The target is the toxin HicA: MSGKLPILSSKEVISILNKLGFEVIRQKGSHLFLRHGDGRCTVVPVHANKDIGRGLLKRILDEISMPRDEFLKLVK

The starting binder is an antibody Fv: VH: QITLKESGPTLVKPTQTLTLTCTVSGFDETLENVNWIRQPPGKALEWLGVILSGDRKRYNAAFMSRLTITKDNSKNQVVLTMNNMDPVDTATYYCARIVIINGHLLFTYWGQGTLVTVSS VL: DIQMTQSPSSLSASVGDRVTITCKASQDVFFFLAWYQQKPGKAPKLLIYDASNRKTGVPDRFSGSGYGTDFTFTISSLQPEDIATYFCQQLRKFPWTFGQGTKLEIK

A model of the two together, with the target as the first chain:
């Protein structure tokens, strides 16, 4: 089957979201808020170089309506 | 500016399929970010679904088994199809578009709405 | 799904009164919340986006506040033309659900 979702840094997740057309619109504490021009939004925690776990990444992908297999093609 | 107009009004019998079109006109005729929303008489607005950038679609799970949203770029239309209509589906149906620039919601455009009546 | 619950369901007030409507989300929506005005027979009109930002052209007597799950919409001095139903909508998570509405009448 397709591979497991990777563990990525917050910077890597934000970089992918930027490539998908999401822009940071606000930061509040350790949370970055991103929005796409079509209305989709998501929140990425940015704690001192902590990685984004698989559970949170799955939630982010659902919030942006990104299928797992399509996302895996974007990860290097 | 931007104008959205739903087809109709429509009378549909129970079990039949509803088809509505939303025609988009004006300075920005992009067919992405078009939402379908309905309002049963005297009740709250219900979000049905949206066509997003990249032809990505998202549906309300309560309706997704019988709901399809498509676009026809040659006619500047977004099309709602809903199967197996029931009298409880009687409502005013709206198409609406959200425009966001630089992360800020700047414009929200709604059609005038169209009444869909489902009765035998 | 995220439920949006408004209070009150209806409200009657006098011209010049301060009117407050609340909206509570069943889950954290951060600031991803909008307020709409809907007059009879018309489509909703956006007033407030991202919880507190007034859309261009909306009179400054309309305001919004809140973060997370509890949100407030205020009309600082009610005018006769403000007779309408008011709705909140969350845009954090699909489906982008609406509150049930608050019908505002003027005495």
């Amino acid at each position: 089957m397709s591979g497991k979702l990777p563990i990525l840094s917050s910077k890597e997740v934000i970089s992918i979201l930027n490539k998908l057309g999401f822009e940071v619109i606000r930061q509040k504490g350790s949370h970055l808020f991103l929005r796409h021009g079509d209305g989709r939004c998501t929140v990425v925690p940015v704690h001192a170089n902590k990685d984004i776990g698989r559970g949170l990444l799955k939630r982010i992908l659902d919030e942006i309506s990104m299928p797992r297999d399509e996302f895996l093609k974007l990860v290097k | 500016q931007i104008t959205l107009k739903e087809s109709g009004p429509t009378l549909v019998k129970p079990t039949q399929t509803l088809t509505l079109t939303c025609t988009v006109s004006g300075f920005d005729e992009t067919l992405e970010n078009v939402n379908w929303i309905r309002q049963p008489p005297g009740k709250a607005l219900e979000w049905l679904g949206v066509i997003l950038s990249g032809d990505r679609k998202r549906y309300n799970a309560a309706f997704m088994s019988r709901l399809t949203i498509t676009k026809d770029n040659s006619k500047n239309q977004v099309v709602l199809t809903m199967n197996n209509m029931d009298p409880v589906d009687t409502a005013t149906y709206y198409c609406a578009r959200i425009v966001i620039i630089n992360g800020h919601l700047l414009f929200t455009y709604w059609g005038q709405g169209t009444l869909v009546t489902v009765s035998s | 799904d995220i439920q949006m619950t408004q209070s009150p369901s209806s409200l009657s007030a006098s011209v010049g009164d301060r009117v407050t409507i609340t909206c509570k989300a069943s889950q954290d929506v951060f600031f991803f919340l909008a307020w709409y005005q809907q007059k009879p027979g018309k489509a909703p009109k956006l007033l407030i986006y991202d919880a507190s930002n007034r859309k261009t052209g909306v009179p400054d007597r309309f305001s919004g506040s809140g973060y997370g799950t509890d949100f407030t919409f205020t009309i600082s001095s009610l005018q006769p033309e403000d007779i309408a139903t008011y709705f909140c909508q969350q845009l954090r998570k699909f489906p982008w659900t609406f509150g049930q509405g608050t019908k505002l009448e003027i005495k």

Numbering runs sequentially along each chain, without an antibody scheme. Binder residues are labelled VH or VL, and the others belong to HicA. All structures and effects on binding described here are computed, not measured in a laboratory.

The site spans HicA's strands, the loop at Gly37 and Asp38, and a partly helical stretch from Asp62 to Glu70. VL lays aromatic rings on the strands around Ile25 and Phe33, while VH covers the loop and reaches across to Ser65. Each round modifies the running best, initially the starting design.

Round 1 changes VH arginine 56 to asparagine. This CDR-H2 arginine forms a salt bridge with Glu70 and a hydrogen bond to the Ser65 backbone, despite lying near the positive Arg40. Predicted binding drops sharply. No reliable bound arrangement emerges, but a short, neutral side chain presumably cannot replace the link to Glu70.

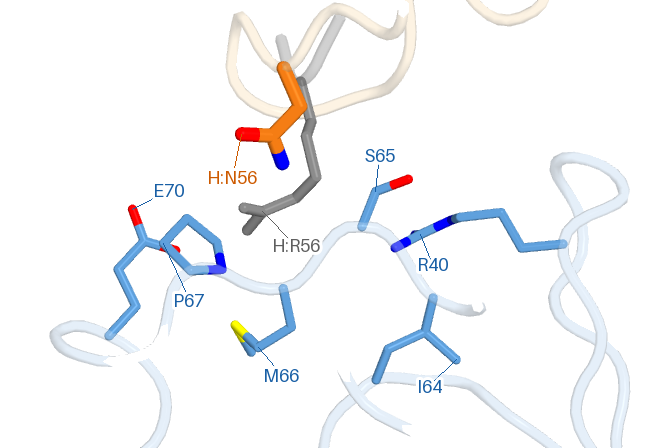
VH arginine 56 to asparagine near HicA Arg40, Ser65 and Glu70, with the old side chain gray, the new one orange and target residues blue. The close-ups each come from a single predicted structure, whose polar contacts are dashed; a bond that most other predictions lack is treated as absent in the text.

Round 2 changes VL aspartate 50 to glycine, where CDR-L2 makes a salt bridge with Arg35. Following this substitution, the Fv is predicted to bind far more weakly. Its placement is too uncertain to read contacts from, though Arg35 has probably lost a needed countercharge.

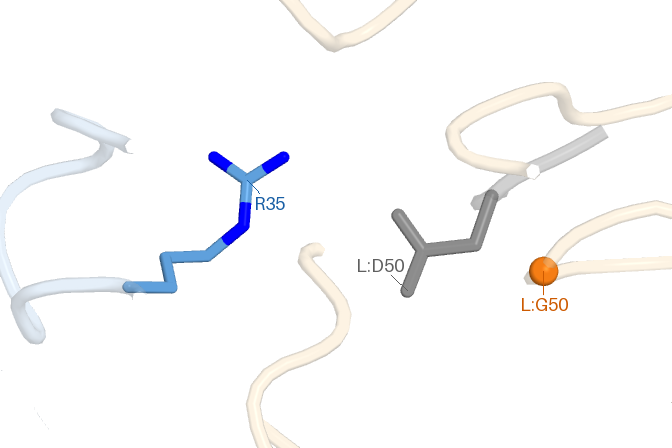
VL aspartate 50 to glycine beside HicA Arg35.

Round 3 takes VL arginine 92 to tryptophan. The arginine, in CDR-L3, pairs with Glu63. Modelled binding deteriorates versus the running best. The ring rests against Cys41, Thr42, Val43 and Glu63, but the salt bridge is gone, as are the hydrogen bonds from VH Ser53 to Asp38. Broader packing apparently does not repay those polar losses.

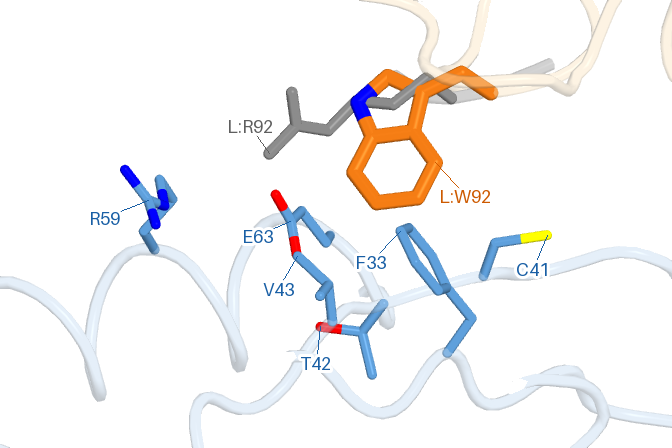
VL arginine 92 to tryptophan among HicA Cys41, Thr42, Val43 and Glu63.

Round 4 makes two CDR-L1 substitutions, VL phenylalanine 30 to isoleucine and VL phenylalanine 31 to glutamine. Both rings touch HicA's Phe33; the first also meets Val43, the second Ile25 and Arg26. Computed affinity is greatly decreased, and no dependable complex is obtained. The hydrophobic cover over the strands is probably disrupted, but neither substitution can be blamed alone.

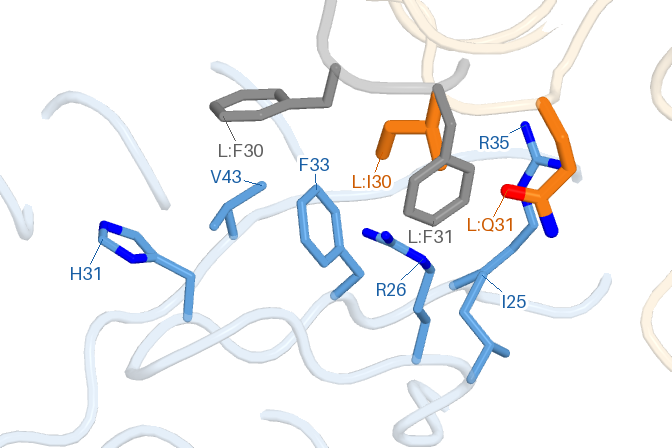
VL phenylalanine 30 to isoleucine and VL phenylalanine 31 to glutamine over HicA Ile25, Arg26, Phe33 and Val43.

Round 5 changes VH glycine 103 to proline in CDR-H3, where the backbone hydrogen-bonds to Arg35. The modelled association improves, and this variant becomes the running best. Proline keeps that bond and adds contact with Glu23, while VH Ile100 gains a backbone-to-backbone hydrogen bond with Gly37. Because proline restricts backbone rotation, it may steady the loop in this particular background.

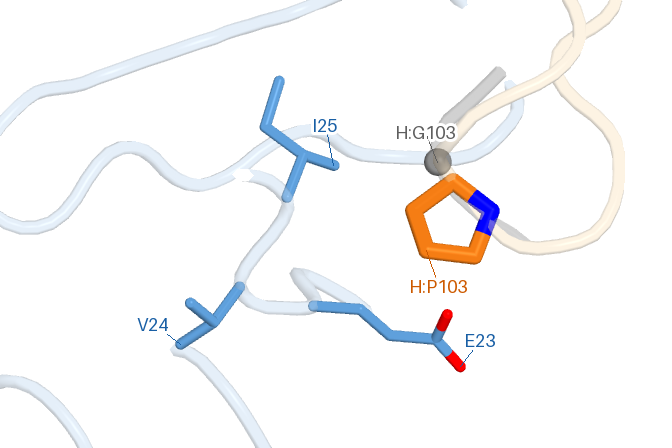
VH glycine 103 to proline beside HicA Glu23, Val24 and Ile25.

Round 6 takes VH leucine 52 to glutamate. The leucine, in CDR-H2, lies against Asp38 and Arg40. Predicted binding drops steeply. The new carboxylate sits close to Asp38, and neighbouring VH Ser53 loses its hydrogen bonds to the target. Repulsion between the two acids is the likely cause.

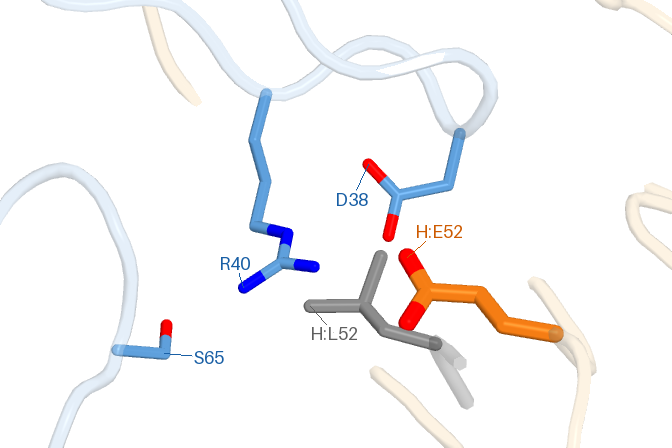
VH leucine 52 to glutamate near HicA Asp38, Arg40 and Ser65.

Round 7 changes VH phenylalanine 107 to tyrosine, at a CDR-H3 position with no lasting hold on HicA. The Fv is predicted to bind more strongly, so the tyrosine is carried forward. It makes no consistent target contact either, and VH Ser53 loses a hydrogen bond to Arg40. The contacts do not explain this gain.

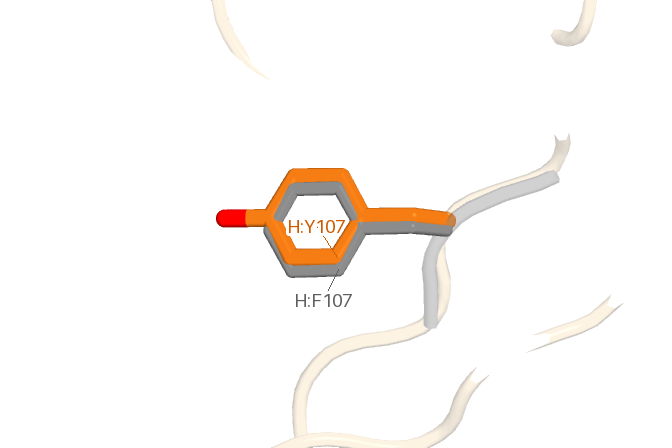
VH phenylalanine 107 to tyrosine, with no target residue near enough to draw.

Round 8 changes VH arginine 58 to tryptophan. From CDR-H2, the arginine engages both the charge and the backbone of Asp62 and hydrogen-bonds to Ser65. Modelled binding deteriorates severely. Tryptophan merely leans on Ser65, suggesting that bulk cannot stand in for arginine's charge and hydrogen-bond donors.

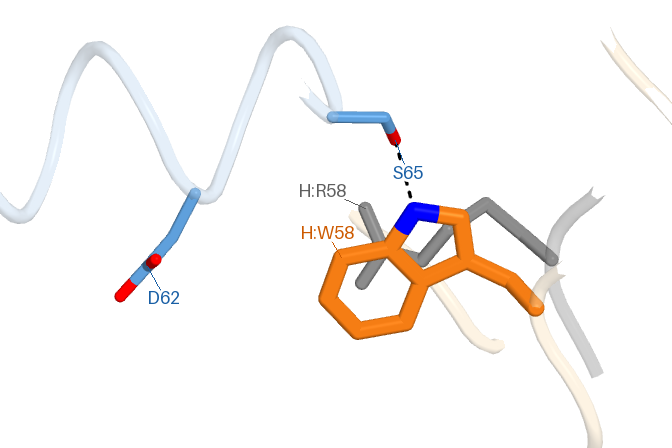
VH arginine 58 to tryptophan beside HicA Asp62 and Ser65.

Round 9 combines VH arginine 56 to asparagine with VH isoleucine 98 to arginine. The original arginine reaches Ser65 and Glu70, while the CDR-H3 isoleucine grazes Gly37 and Asp38. Computed affinity is decreased relative to the running best. VH Asn56 hydrogen-bonds to Ser65 but misses Glu70, VH Arg98 hardly meets the target, and CDR-H3 loses its backbone bonds to Arg35 and Gly37. Either substitution could contribute to the decline.

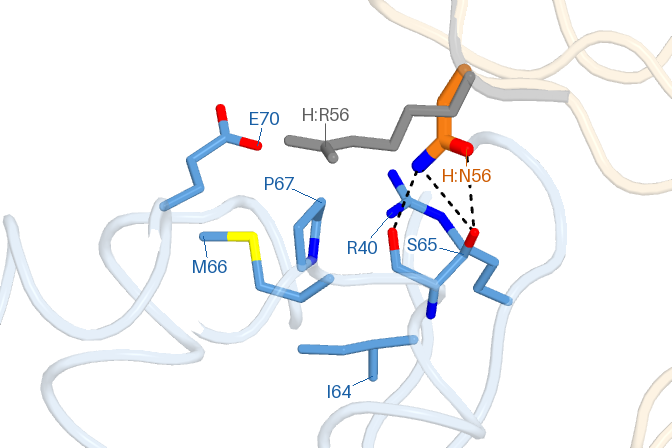
VH arginine 56 to asparagine near HicA Arg40, Ser65 and Glu70.

Round 10 takes VL phenylalanine 31 to serine, replacing the ring that covers Ile25, Arg26 and Phe33. The modelled association deteriorates greatly. Serine only brushes Arg26, and the Fv shifts on the target. This single change suggests that the ring helps anchor the whole arrangement.

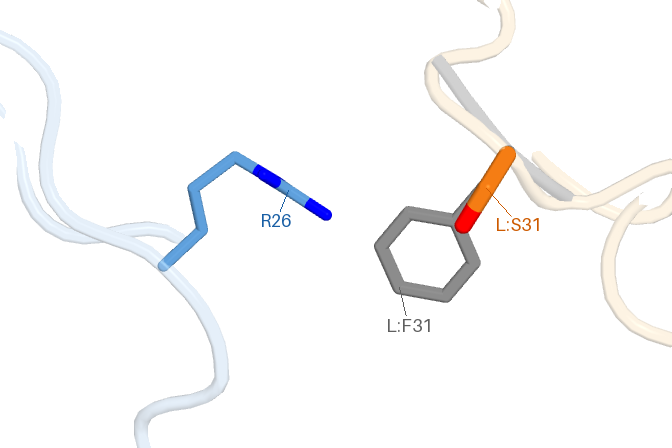
VL phenylalanine 31 to serine near HicA Arg26, with the old binder overlaid on the new pose.

Round 11 changes VH isoleucine 100 to tyrosine. This CDR-H3 residue touches Arg35, Gly37 and Gly39 and shares a backbone hydrogen bond with Gly37. Predicted binding stays about level, and the isoleucine remains. Tyrosine preserves the backbone bond and the packing against Arg35 and Gly39, so its extra size seems to add little.

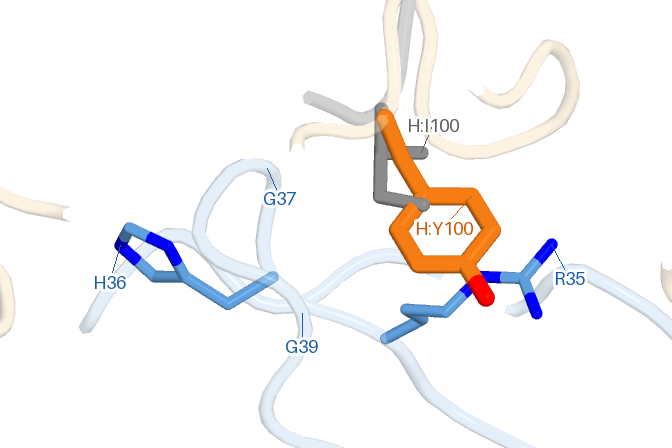
VH isoleucine 100 to tyrosine beside HicA Arg35, Gly37 and Gly39.

Round 12 takes VH leucine 52 to valine, again at the contact with Asp38 and Arg40. The Fv is expected to bind about as strongly as before, and the running best is unchanged. Valine touches both residues. Set beside glutamate, it suggests that avoiding negative charge matters more here than exact size.

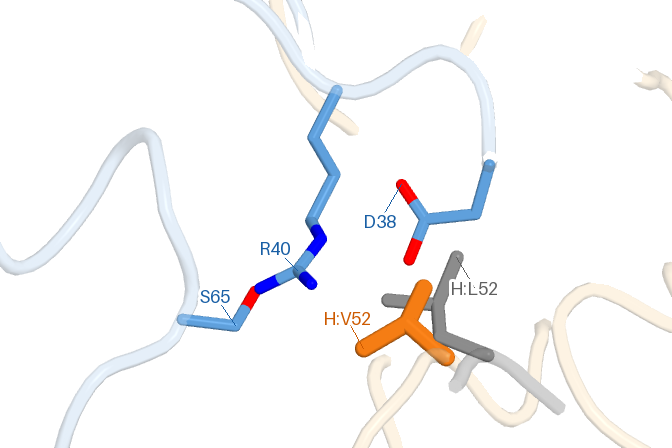
VH leucine 52 to valine near HicA Asp38, Arg40 and Ser65.

Round 13 changes VL tryptophan 96 to tyrosine, where CDR-L3 rests on Gly39. Modelled binding deteriorates. The smaller ring only skims Gly39 and Arg40, and CDR-H3's backbone bonds to Arg35 and Gly37 disappear. Glycine offers no side chain, so a broad ring may be needed to reach it and support the neighbouring loop.

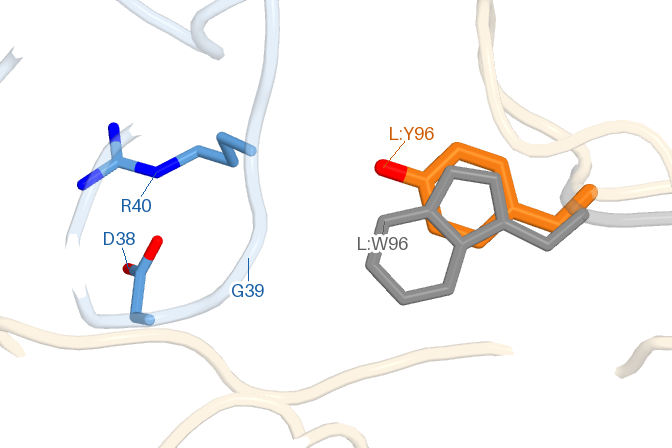
VL tryptophan 96 to tyrosine near HicA Asp38, Gly39 and Arg40.

Round 14 pairs VH arginine 56 to glutamine with VH proline 103 to leucine. The arginine holds Ser65 and Glu70; the proline touches Glu23 and Ile25 and bonds through its backbone to Arg35. Computed affinity is decreased. Glutamine scarcely reaches Arg40 and Ser65, and leucine keeps only Glu23. The lost salt bridge and backbone bonds are plausible causes, though their shares cannot be separated.

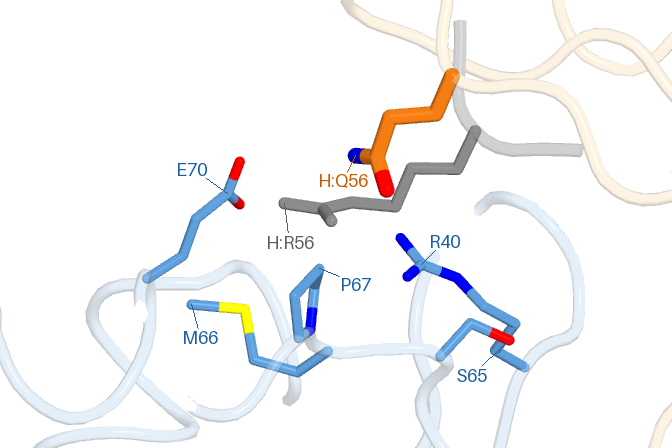
VH arginine 56 to glutamine near HicA Arg40, Ser65 and Glu70.

Round 15 combines VH proline 103 to glycine with VH leucine 105 to tyrosine. The proline meets Glu23, Ile25 and Arg35, whereas the leucine, also in CDR-H3, has no stable target contact. The modelled association seems to hold, and neither substitution is kept. Glycine gives up the packing but retains the Arg35 bond, which may be what counts most. The tyrosine finds no regular partner.

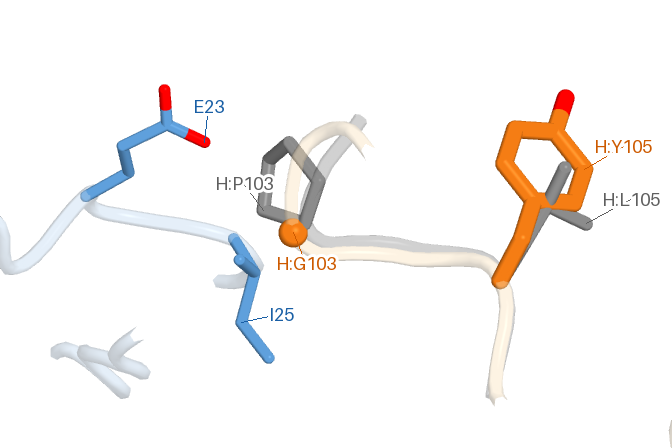
VH proline 103 to glycine and VH leucine 105 to tyrosine, with HicA Glu23 and Ile25.

Round 16 changes VH serine 53 to valine and VH isoleucine 100 to valine. The CDR-H2 serine hydrogen-bonds to Asp38, and the isoleucine lies along Arg35, Gly37 and Gly39. Predicted binding rises, and both substitutions enter the running best. VH Val53 gives up the Asp38 bonds and just grazes Arg40, while VH Val100 keeps Arg35 and the Gly37 backbone bond. VH Arg56 now touches Pro67 and no longer crowds Arg40. Reduced repulsion may explain the gain, but neither valine can be credited alone.

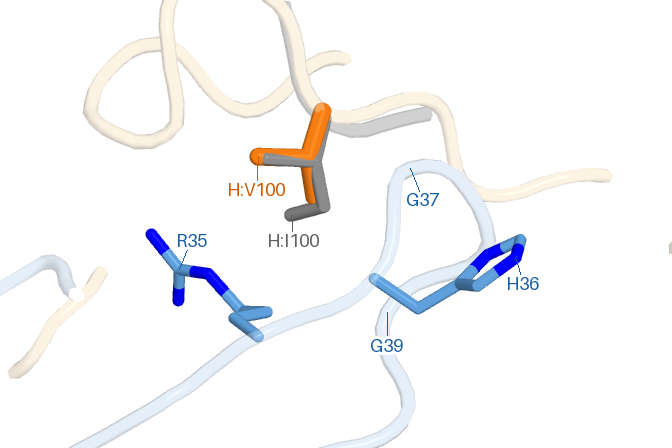
VH isoleucine 100 to valine beside HicA Arg35, Gly37 and Gly39.

Round 17 makes the single substitution VH proline 103 to glycine, where the proline still contacts Glu23, Ile25 and Arg35. The Fv is predicted to bind about as strongly as before, so the proline stays. Glycine's backbone hydrogen-bonds to both Glu23 and Arg35, perhaps offsetting the lost packing. Proline's earlier advantage appears to depend on the surrounding sequence.

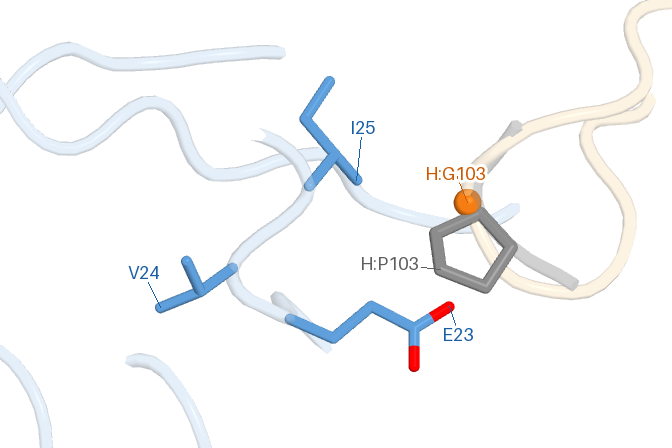
VH proline 103 to glycine beside HicA Glu23, Val24 and Ile25.

The best design overall comes from round 16 and differs from the start by VH Val53, Val100, Pro103 and Tyr107. Its interface is confidently modelled, and it is predicted to bind far better than the starting Fv.

Its sequence is: VH: QITLKESGPTLVKPTQTLTLTCTVSGFDETLENVNWIRQPPGKALEWLGVILVGDRKRYNAAFMSRLTITKDNSKNQVVLTMNNMDPVDTATYYCARIVVINPHLLYTYWGQGTLVTVSS VL: DIQMTQSPSSLSASVGDRVTITCKASQDVFFFLAWYQQKPGKAPKLLIYDASNRKTGVPDRFSGSGYGTDFTFTISSLQPEDIATYFCQQLRKFPWTFGQGTKLEIK

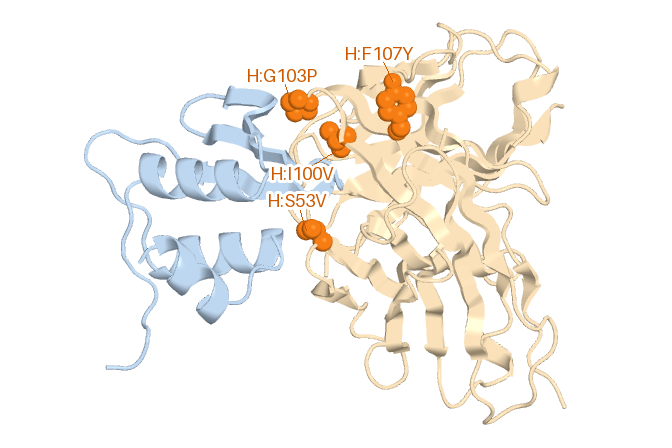
The whole final complex, with HicA pale blue, the Fv pale orange and side chains that differ from the start as orange spheres.

Against HicA, the predictions favor large aromatic side chains over the strands: VL Phe31, flanked by VL Phe30 and Phe32, on the patch around Ile25 and Phe33, and VL Trp96 on Gly39. They also favor matched charges, with VH Arg56 facing Glu70, VH Arg58 facing Asp62, VL Arg92 facing Glu63 and VL Asp50 facing Arg35.

CDR-H3 seems to tolerate varied side chains at VH 100 and 103 provided its backbone still bonds to Gly37 and Arg35. Tyrosine is favored at VH 107, as are valines together at VH 53 and 100, and either leucine or valine suits VH 52. The predictions argue against placing an acid beside Asp38, shrinking the anchoring rings, or trading a salt bridge for bulk.